The target is the PadR N-terminal domain-containing transcription regulator from Lactobacillaceae.

Target sequence, possibly a single domain: MNTQLKKGLLDICVLAELREKESYGYAIINDLAPLIEISESTLYPILKRLLTKKAITSKSKIHNNRVRKYYQITDIGRQEIDEFVGEWGQVEKIISFIKGDEIDG

Starting nanobody binder, numbered sequentially: EVQLVESGGGVVQPGRSLRLSCAASGFIDDDDYIHWVRQAPGKGLEWIGNIAGSSSIDYNPSLKSLVTISRDDSTNTLYLQMNSLRAEDTAIYYCARDNFDGLEFSFPDLSWGKGTLVTVSS

Structure prediction before any mutation:
């Protein structure tokens, strides 16, 4: 899979996991594993990007005498999911054209 | 690179209050966290709390009623206010920067200041 295409899709996958509940890094990896495999080194740049654009926020909690960061989606993040899903219809039209399907319009 | 310098430690009588300072040099991003951590003699590290560049503050629940973290944006300085000090609060107090260059963090992974000693003694 092309690295640029995979990065764009993974950002939305991470946001979608956080839409349902707050979570933390290794939980996100485990929860996404049935759909798409990601490594720690793949996930942390995604989390940093999403924090920078304010699509998610973080807070610190104590877990087993260590501090763990938990992430929550924001309204900006929810909008990014909606925009991605909304744009997918145009991708489907383009794919139909590429496959040689007849496009009305 | 951000450097952190703690100050305000010293000898204080039980029951008194003390405010520690953490002067930060350099740029601190909104997603960067500065932590207050302490280490009593012969003990492990104990997290007190943190403050994010966005001014979000989290506390260790066991210390929340005893401490207040704050920041002065004009001097780029963070503060730890401690009240009703007890002998068991004797420790080296550190501020430490969380750079967020990994998926999860523990205290040893932070960028530490040099520490300031607080001794609570009659």
């Amino acid at each position: 899979m092309n690295t640029q295409l995979k990065k764009g899709l993974l950002d939305i996958c991470v946001l979608a996991e956080l839409r349902e509940k707050e979570s933390y890094g290794y939980a996100i990896i485990n929860d996404l594993a049935p759909l798409i495999e990601i490594s720690e080194s793949t996930l942390y740049p995604i989390l940093k990007r999403l924090l920078t654009k304010k699509a998610i926020t973080s807070k610190s909690k104590i877990h087993n005498n260590r501090v763990r960061k938990y992430y929550q989606i924001t309204d900006i993040g929810r909008q990014e999911i909606d925009e991605f899903v909304g744009e997918w219809g145009q991708v489907e039209k383009i794919i139909s054209f590429i496959k040689g399907d007849e496009i009305d319009g | 690179e951000v450097q952190l310098v703690e100050s305000g430690g010293g000898v204080v009588q039980p029951g008194r209050s003390l405010r520690l300072s953490c002067a930060a040099s350099g740029f601190i991003d909104d997603d960067d966290y500065i932590h207050w951590v302490r280490q009593a003699p012969g003990k492990g590290l104990e997290w007190i709390g943190n403050i994010a560049g966005s001014s979000s503050i989290d506390y260790n629940p066991s210390l929340k009623s005893l401490v207040t973290i704050s920041r002065d944006d004009s001097t780029n300085t963070l503060y730890l206010q401690m009240n009703s000090l007890r002998a068991e609060d004797t420790a080296i107090y550190y501020c430490a920067r969380d750079n967020f260059d990994g998926l999860e963090f523990s205290f040893p992974d932070l960028s530490w200041g040099k520490g300031t000693l607080v001794t609570v003694s009659s």

All structures and effects on binding described here are computed rather than measured.

Problem: The starting binder has no reliable modelled position on the target. What comes of isoleucine in place of Asp101 and valine in place of Leu103, both in its CDR3 loop?

Solution: The score is essentially unchanged, so the starting design stays. The pose remains uncertain, leaving no contacts to interpret.

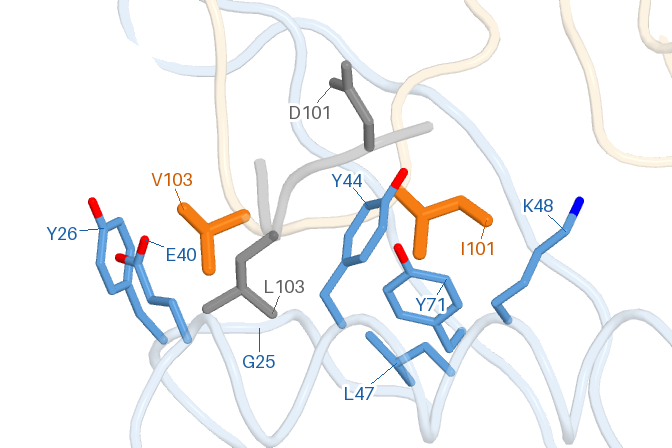
Isoleucine in place of Asp101 and valine in place of Leu103 near target Tyr26, Glu40 and Tyr44, with old side chains gray, new ones orange and target residues blue. Throughout, dashed lines are the polar contacts of just the one model drawn; a bond that most other predictions lack is treated as absent in the text.

Problem: Binder Asp31, in CDR1, has no established contacts. What does leucine do in its place?

Solution: Predicted affinity is higher, and the mutation is kept. The binder now adopts a credible pose, with Leu31 against target Lys48 and Leu51. Leucine probably suits the hydrocarbon parts of these side chains better than aspartate does.

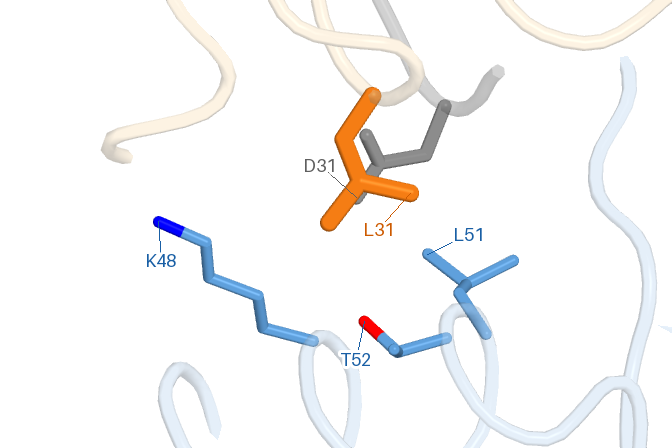
Leucine in place of Asp31, beside target Lys48, Leu51 and Thr52.

Problem: Binder His35 grazes target Val67, while binder Phe105 hydrogen-bonds to that valine, backbone to backbone, and rests on target Lys69. What about alanine in place of His35 and serine in place of Phe105?

Solution: The pair scores below the best design so far and is dropped. The pose becomes uncertain, perhaps because smaller side chains give less support.

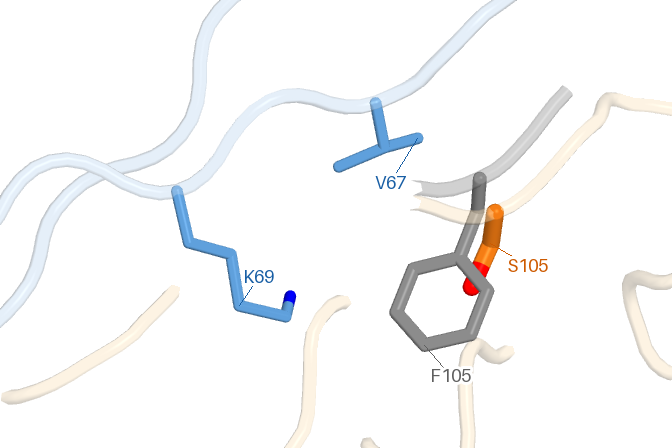
Serine in place of Phe105, with target Val67 and Lys69.

Problem: Binder Asp98 forms a salt bridge from CDR3 to target Lys69. How does tyrosine fare in its place?

Solution: The modelled interaction gets weaker, so aspartate stays. No dependable pose remains, plausibly because neutral, bulky tyrosine cannot supply the charge pairing.

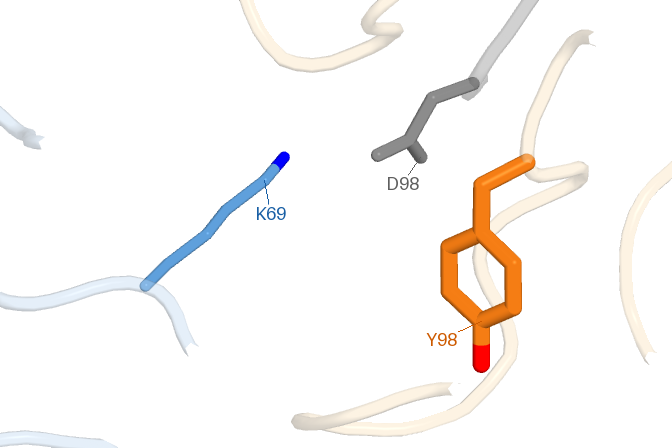
Tyrosine in place of Asp98, with target Lys69.

Problem: Binder Leu31 touches target Lys48 and Leu51. In CDR2, Asp58 lies against target Lys59 and Ser60, hydrogen-bonding to the serine's backbone. What follows from methionine in place of Leu31 and threonine in place of Asp58?

Solution: The predicted effect is negative, and neither is kept. The binder cannot be placed reliably, and either mutation could be responsible.

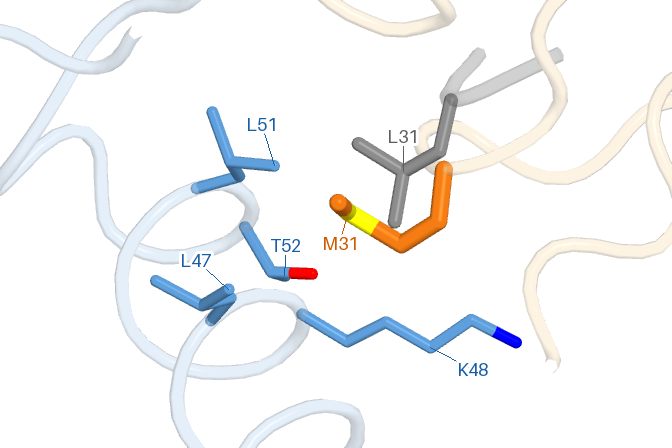
Methionine in place of Leu31, near target Leu47, Lys48, Leu51 and Thr52.

Problem: Binder Gly102 only brushes target Glu40 and Tyr44. What happens with lysine in its place?

Solution: Predicted affinity is about level, and glycine stays. The lysine finds no lasting contact, so its charge apparently gains nothing from target Glu40.

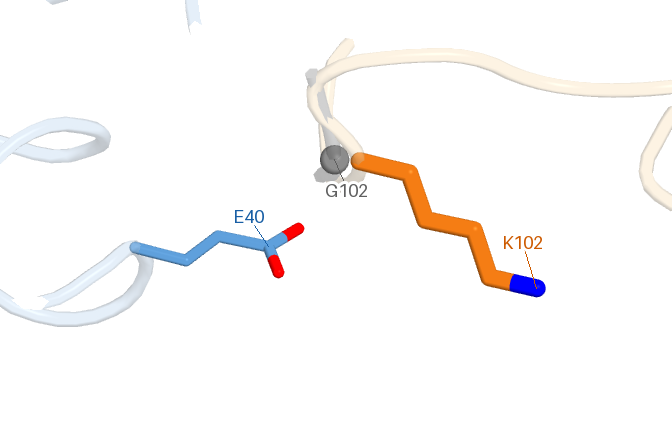
Lysine in place of Gly102, with target Glu40.

Problem: Binder Ser56 and Asp101 lightly touch target Ser58 and Tyr44, respectively, and binder Phe107 rests on target Asn65. What results from asparagine in place of Ser56, glycine in place of Asp101 and leucine in place of Phe107?

Solution: This step scores far above the best design so far, and all three carry forward. Binder Asn56 hydrogen-bonds to target Ser58, including its backbone. The binder's backbone bonds to target Lys69 through Gly101, to target Tyr71 through Gly102, and to the target Asn65 backbone through Leu107. Binder Phe100 loses target Tyr44 and Lys48. Glycine may let CDR3 settle differently, but no single mutation can be credited.

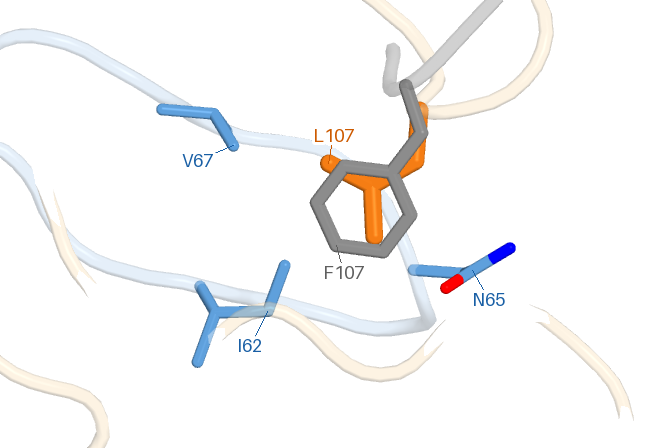
Leucine in place of Phe107, beside target Ile62, Asn65 and Val67.

Problem: Binder Gly102 bonds through its backbone to target Tyr71, and binder Phe105 both packs and pairs backbones with target Val67. How do lysine in place of Gly102 and tyrosine in place of Phe105 compare?

Solution: The variant is inferior by the score and is set aside. Binder Lys102 merely skims target Tyr44, and binder Tyr105 keeps only the backbone bond. These losses may outweigh new packing by binder Phe100 and Leu103.

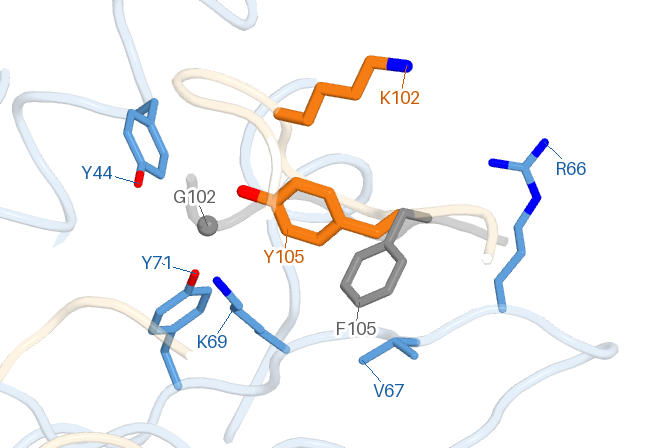
Lysine in place of Gly102 and tyrosine in place of Phe105, near target Tyr44, Val67 and Tyr71.

Problem: Binder Leu31 now touches target Lys48, Leu51 and Thr52, while binder Asp58 still holds target Lys59 and Ser60. What about tyrosine in place of Leu31 and tryptophan in place of Asp58?

Solution: Predicted affinity is lower, so both are discarded. Binder Tyr31 misses target Lys48, and binder Trp58 keeps the packing without the bond to the target Ser60 backbone. Either loss could matter.

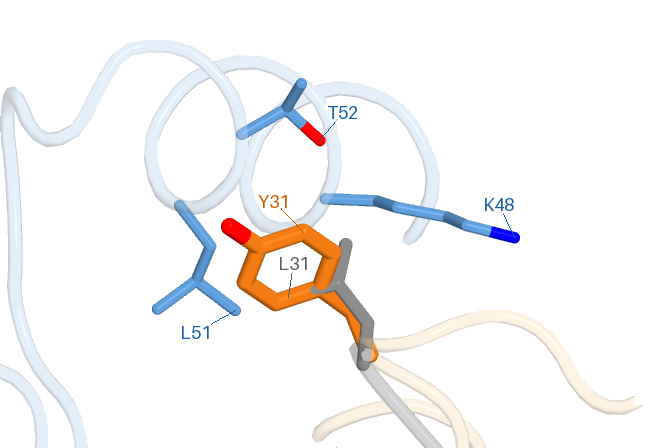
Tyrosine in place of Leu31, with target Lys48, Leu51 and Thr52.

Problem: Binder Asp58 and Leu107 bond to the backbones of target Ser60 and Asn65, respectively. What is the effect of tyrosine in place of Asp58 and isoleucine in place of Leu107?

Solution: The modelled interaction gets much weaker, and neither is retained. Binder Ile107 keeps its bond and adds packing. Binder Tyr58 lies on target Ser60 and Lys61 without the hydrogen bond, and the binder's framework Trp47 loses target Ser60. This suggests trouble around position 58, without isolating it.

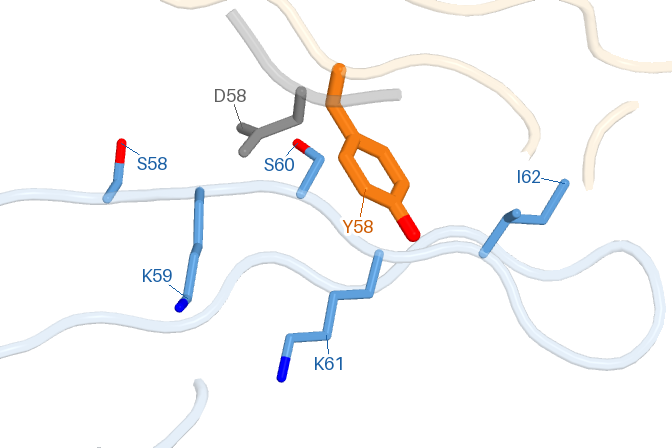
Tyrosine in place of Asp58, along target Ser58 to Ile62.

Problem: Binder Phe100 has no persistent partner, and the binder's Gly102 backbone bonds to target Tyr71. What do glutamate in place of Phe100 and tryptophan in place of Gly102 bring?

Solution: The predicted effect is positive, and both are kept. Binder Glu100 forms a salt bridge with target Lys48 and packs and hydrogen-bonds with target Tyr44. Binder Trp102 makes only glancing contacts, while binder Leu103 gains target Leu43 and Tyr44. The charge pair plausibly contributes, though the mutations are not tested apart.

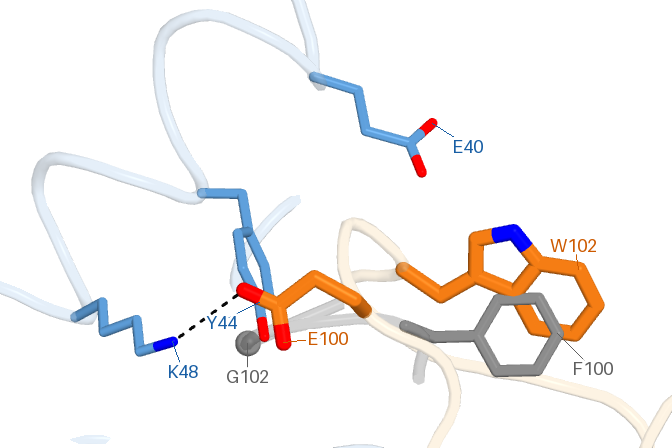
Glutamate in place of Phe100 and tryptophan in place of Gly102 near target Glu40, Tyr44 and Lys48, with the old binder overlaid on the new pose.

Problem: Binder Asp58 bonds to target Ser60, Trp102 skims target Glu40, Tyr44 and Lys69, and Phe105 holds target Val67. What about asparagine in place of Asp58, methionine in place of Trp102 and tyrosine in place of Phe105?

Solution: The trio scores below the best design so far and is dropped. Binder Tyr105 preserves the valine contacts, and Met102 grazes target Tyr44. Binder Asn58 shifts to target Lys61, while binder Trp47 and Asn56 lose contacts. That disturbance may outweigh gains in CDR1, including a salt bridge from Asp32 to target Lys48.

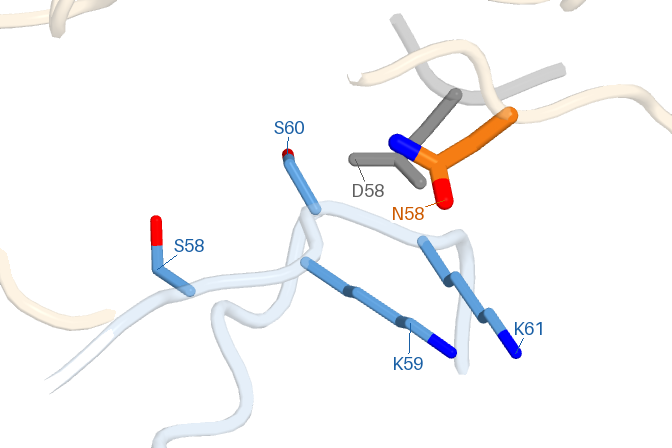
Asparagine in place of Asp58, along target Ser58 to Lys61.

Problem: Binder Ala52, in CDR2, has no stable contact, and binder Asp98 pairs with target Lys69. How do methionine in place of Ala52 and glutamate in place of Asp98 fare?

Solution: This design is superior by the score and carries forward. Binder Glu98 keeps the salt bridge, Met52 brushes target Leu51 and Ser58, and the Gly101 backbone gains a bond to target Tyr44. The longer acid may ease the loop's fit, though methionine could also contribute.

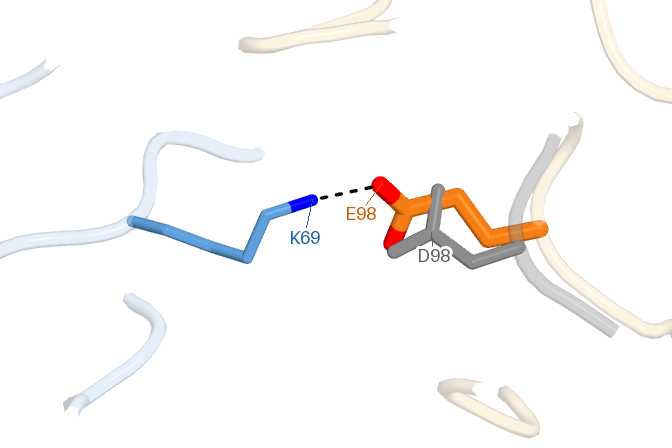
Glutamate in place of Asp98, with target Lys69.

Problem: Binder Leu103 nestles among target Gly25, Tyr26, Glu40, Leu43 and Tyr44. Binder Glu104 touches target Tyr26 and forms salt bridges with target Arg66 and Arg68. What comes of tryptophan in place of Leu103 and aspartate in place of Glu104?

Solution: Predicted affinity is lower, and neither stays. Binder Trp103 additionally reaches target Ile29, Leu47 and Lys69, and binder Asp104 keeps both salt bridges, although binder Ser106 loses its bond to target Arg66. The contacts do not readily explain the result.

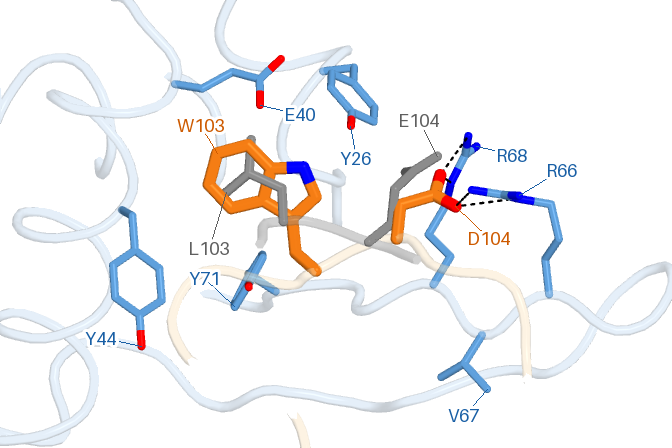
Tryptophan in place of Leu103 and aspartate in place of Glu104, near target Tyr26, Tyr44, Arg66 and Arg68.

Problem: Binder Tyr33 bonds to target Ser58 and touches target Lys69, His35 rests on target Val67, and Leu103 sits between target helices. What follows from asparagine in place of Tyr33, isoleucine in place of His35 and arginine in place of Leu103?

Solution: This step scores far below the best design so far and is discarded. Binder Asn33 bonds to target Lys69, which loses its salt bridge with binder Glu98. Binder Ile35 has no steady partner, and Arg103 retains only target Tyr44. A charge probably suits this largely nonpolar pocket poorly, but all three mutations may contribute.

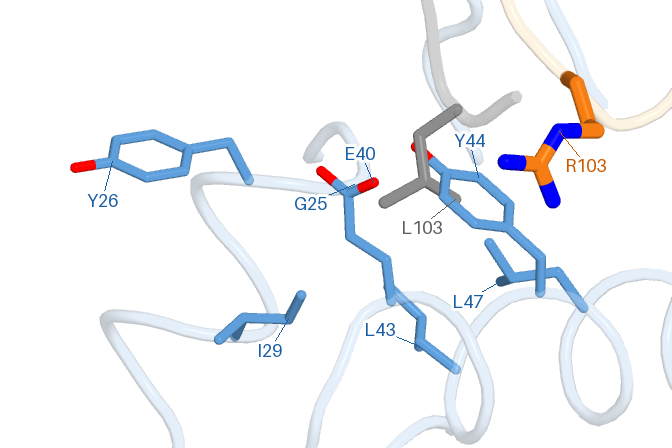
Arginine in place of Leu103, near target Tyr26, Glu40, Leu43 and Tyr44.

Problem: Binder Asp58 bonds to target Ser60, and binder Glu104 pairs with target Arg66 and Arg68. What happens with tyrosine in place of Asp58 and alanine in place of Glu104?

Solution: The modelled interaction gets weaker, so neither is adopted. Binder Tyr58 packs without the hydrogen bond, Ala104 touches only target Arg68, and Asn56 loses a bond to target Ser58. The missing salt bridges and hydrogen bonds are the likely cost.

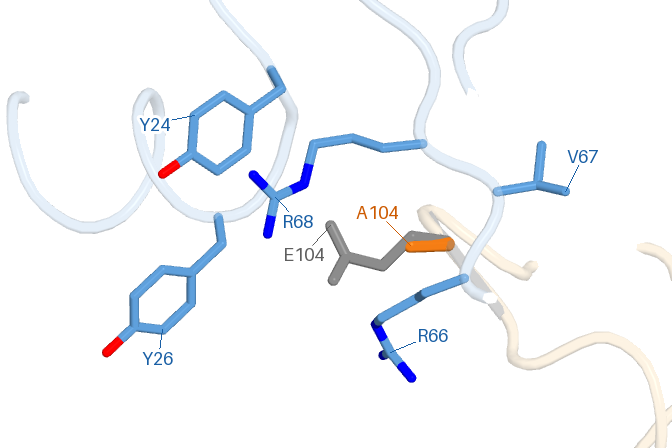
Alanine in place of Glu104, near target Tyr26, Arg66 and Arg68.

The best design overall scores far above the start and has a confidently predicted interface. It carries the new residues Leu31, Met52, Asn56, Glu98, Glu100, Gly101, Trp102 and Leu107.

Final sequence: EVQLVESGGGVVQPGRSLRLSCAASGFIDDLDYIHWVRQAPGKGLEWIGNIMGSSNIDYNPSLKSLVTISRDDSTNTLYLQMNSLRAEDTAIYYCARENEGWLEFSLPDLSWGKGTLVTVSS

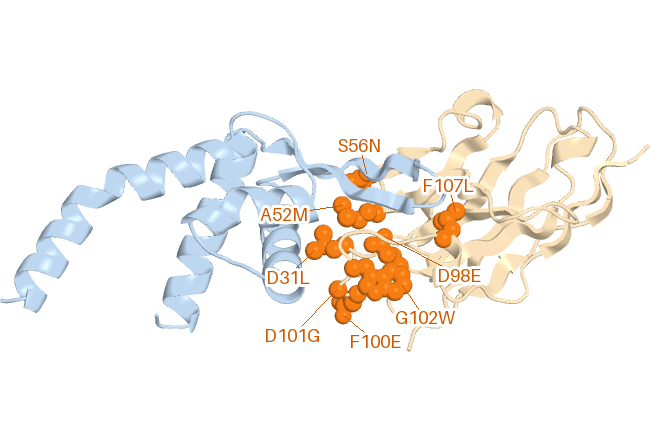
The final complex, with the target pale blue, the binder pale orange and side chains that differ from the start as orange spheres.

The predictions favor an acidic CDR3 facing the target's basic residues: binder Glu98 with target Lys69, Glu100 with target Lys48, and Glu104 with target Arg66 and Arg68. They also favor leucine at binder positions 31 and 103 against the target's helices, glycine at 101, and backbone pairing of binder Phe105 and Leu107 with target Val67 and Asn65. Along the target strand from Ser58 to Ile62, binder Tyr33, Asn50, Asn56 and Asp58 supply hydrogen bonds, while Trp47 provides packing.

The predictions disfavor tyrosine at binder position 98. More tentatively, because these mutations always come with others, they disfavor replacing binder Asp58 or Phe105, shortening Glu104, or putting arginine or tryptophan in place of Leu103. Extra contacts alone do not ensure higher predicted affinity.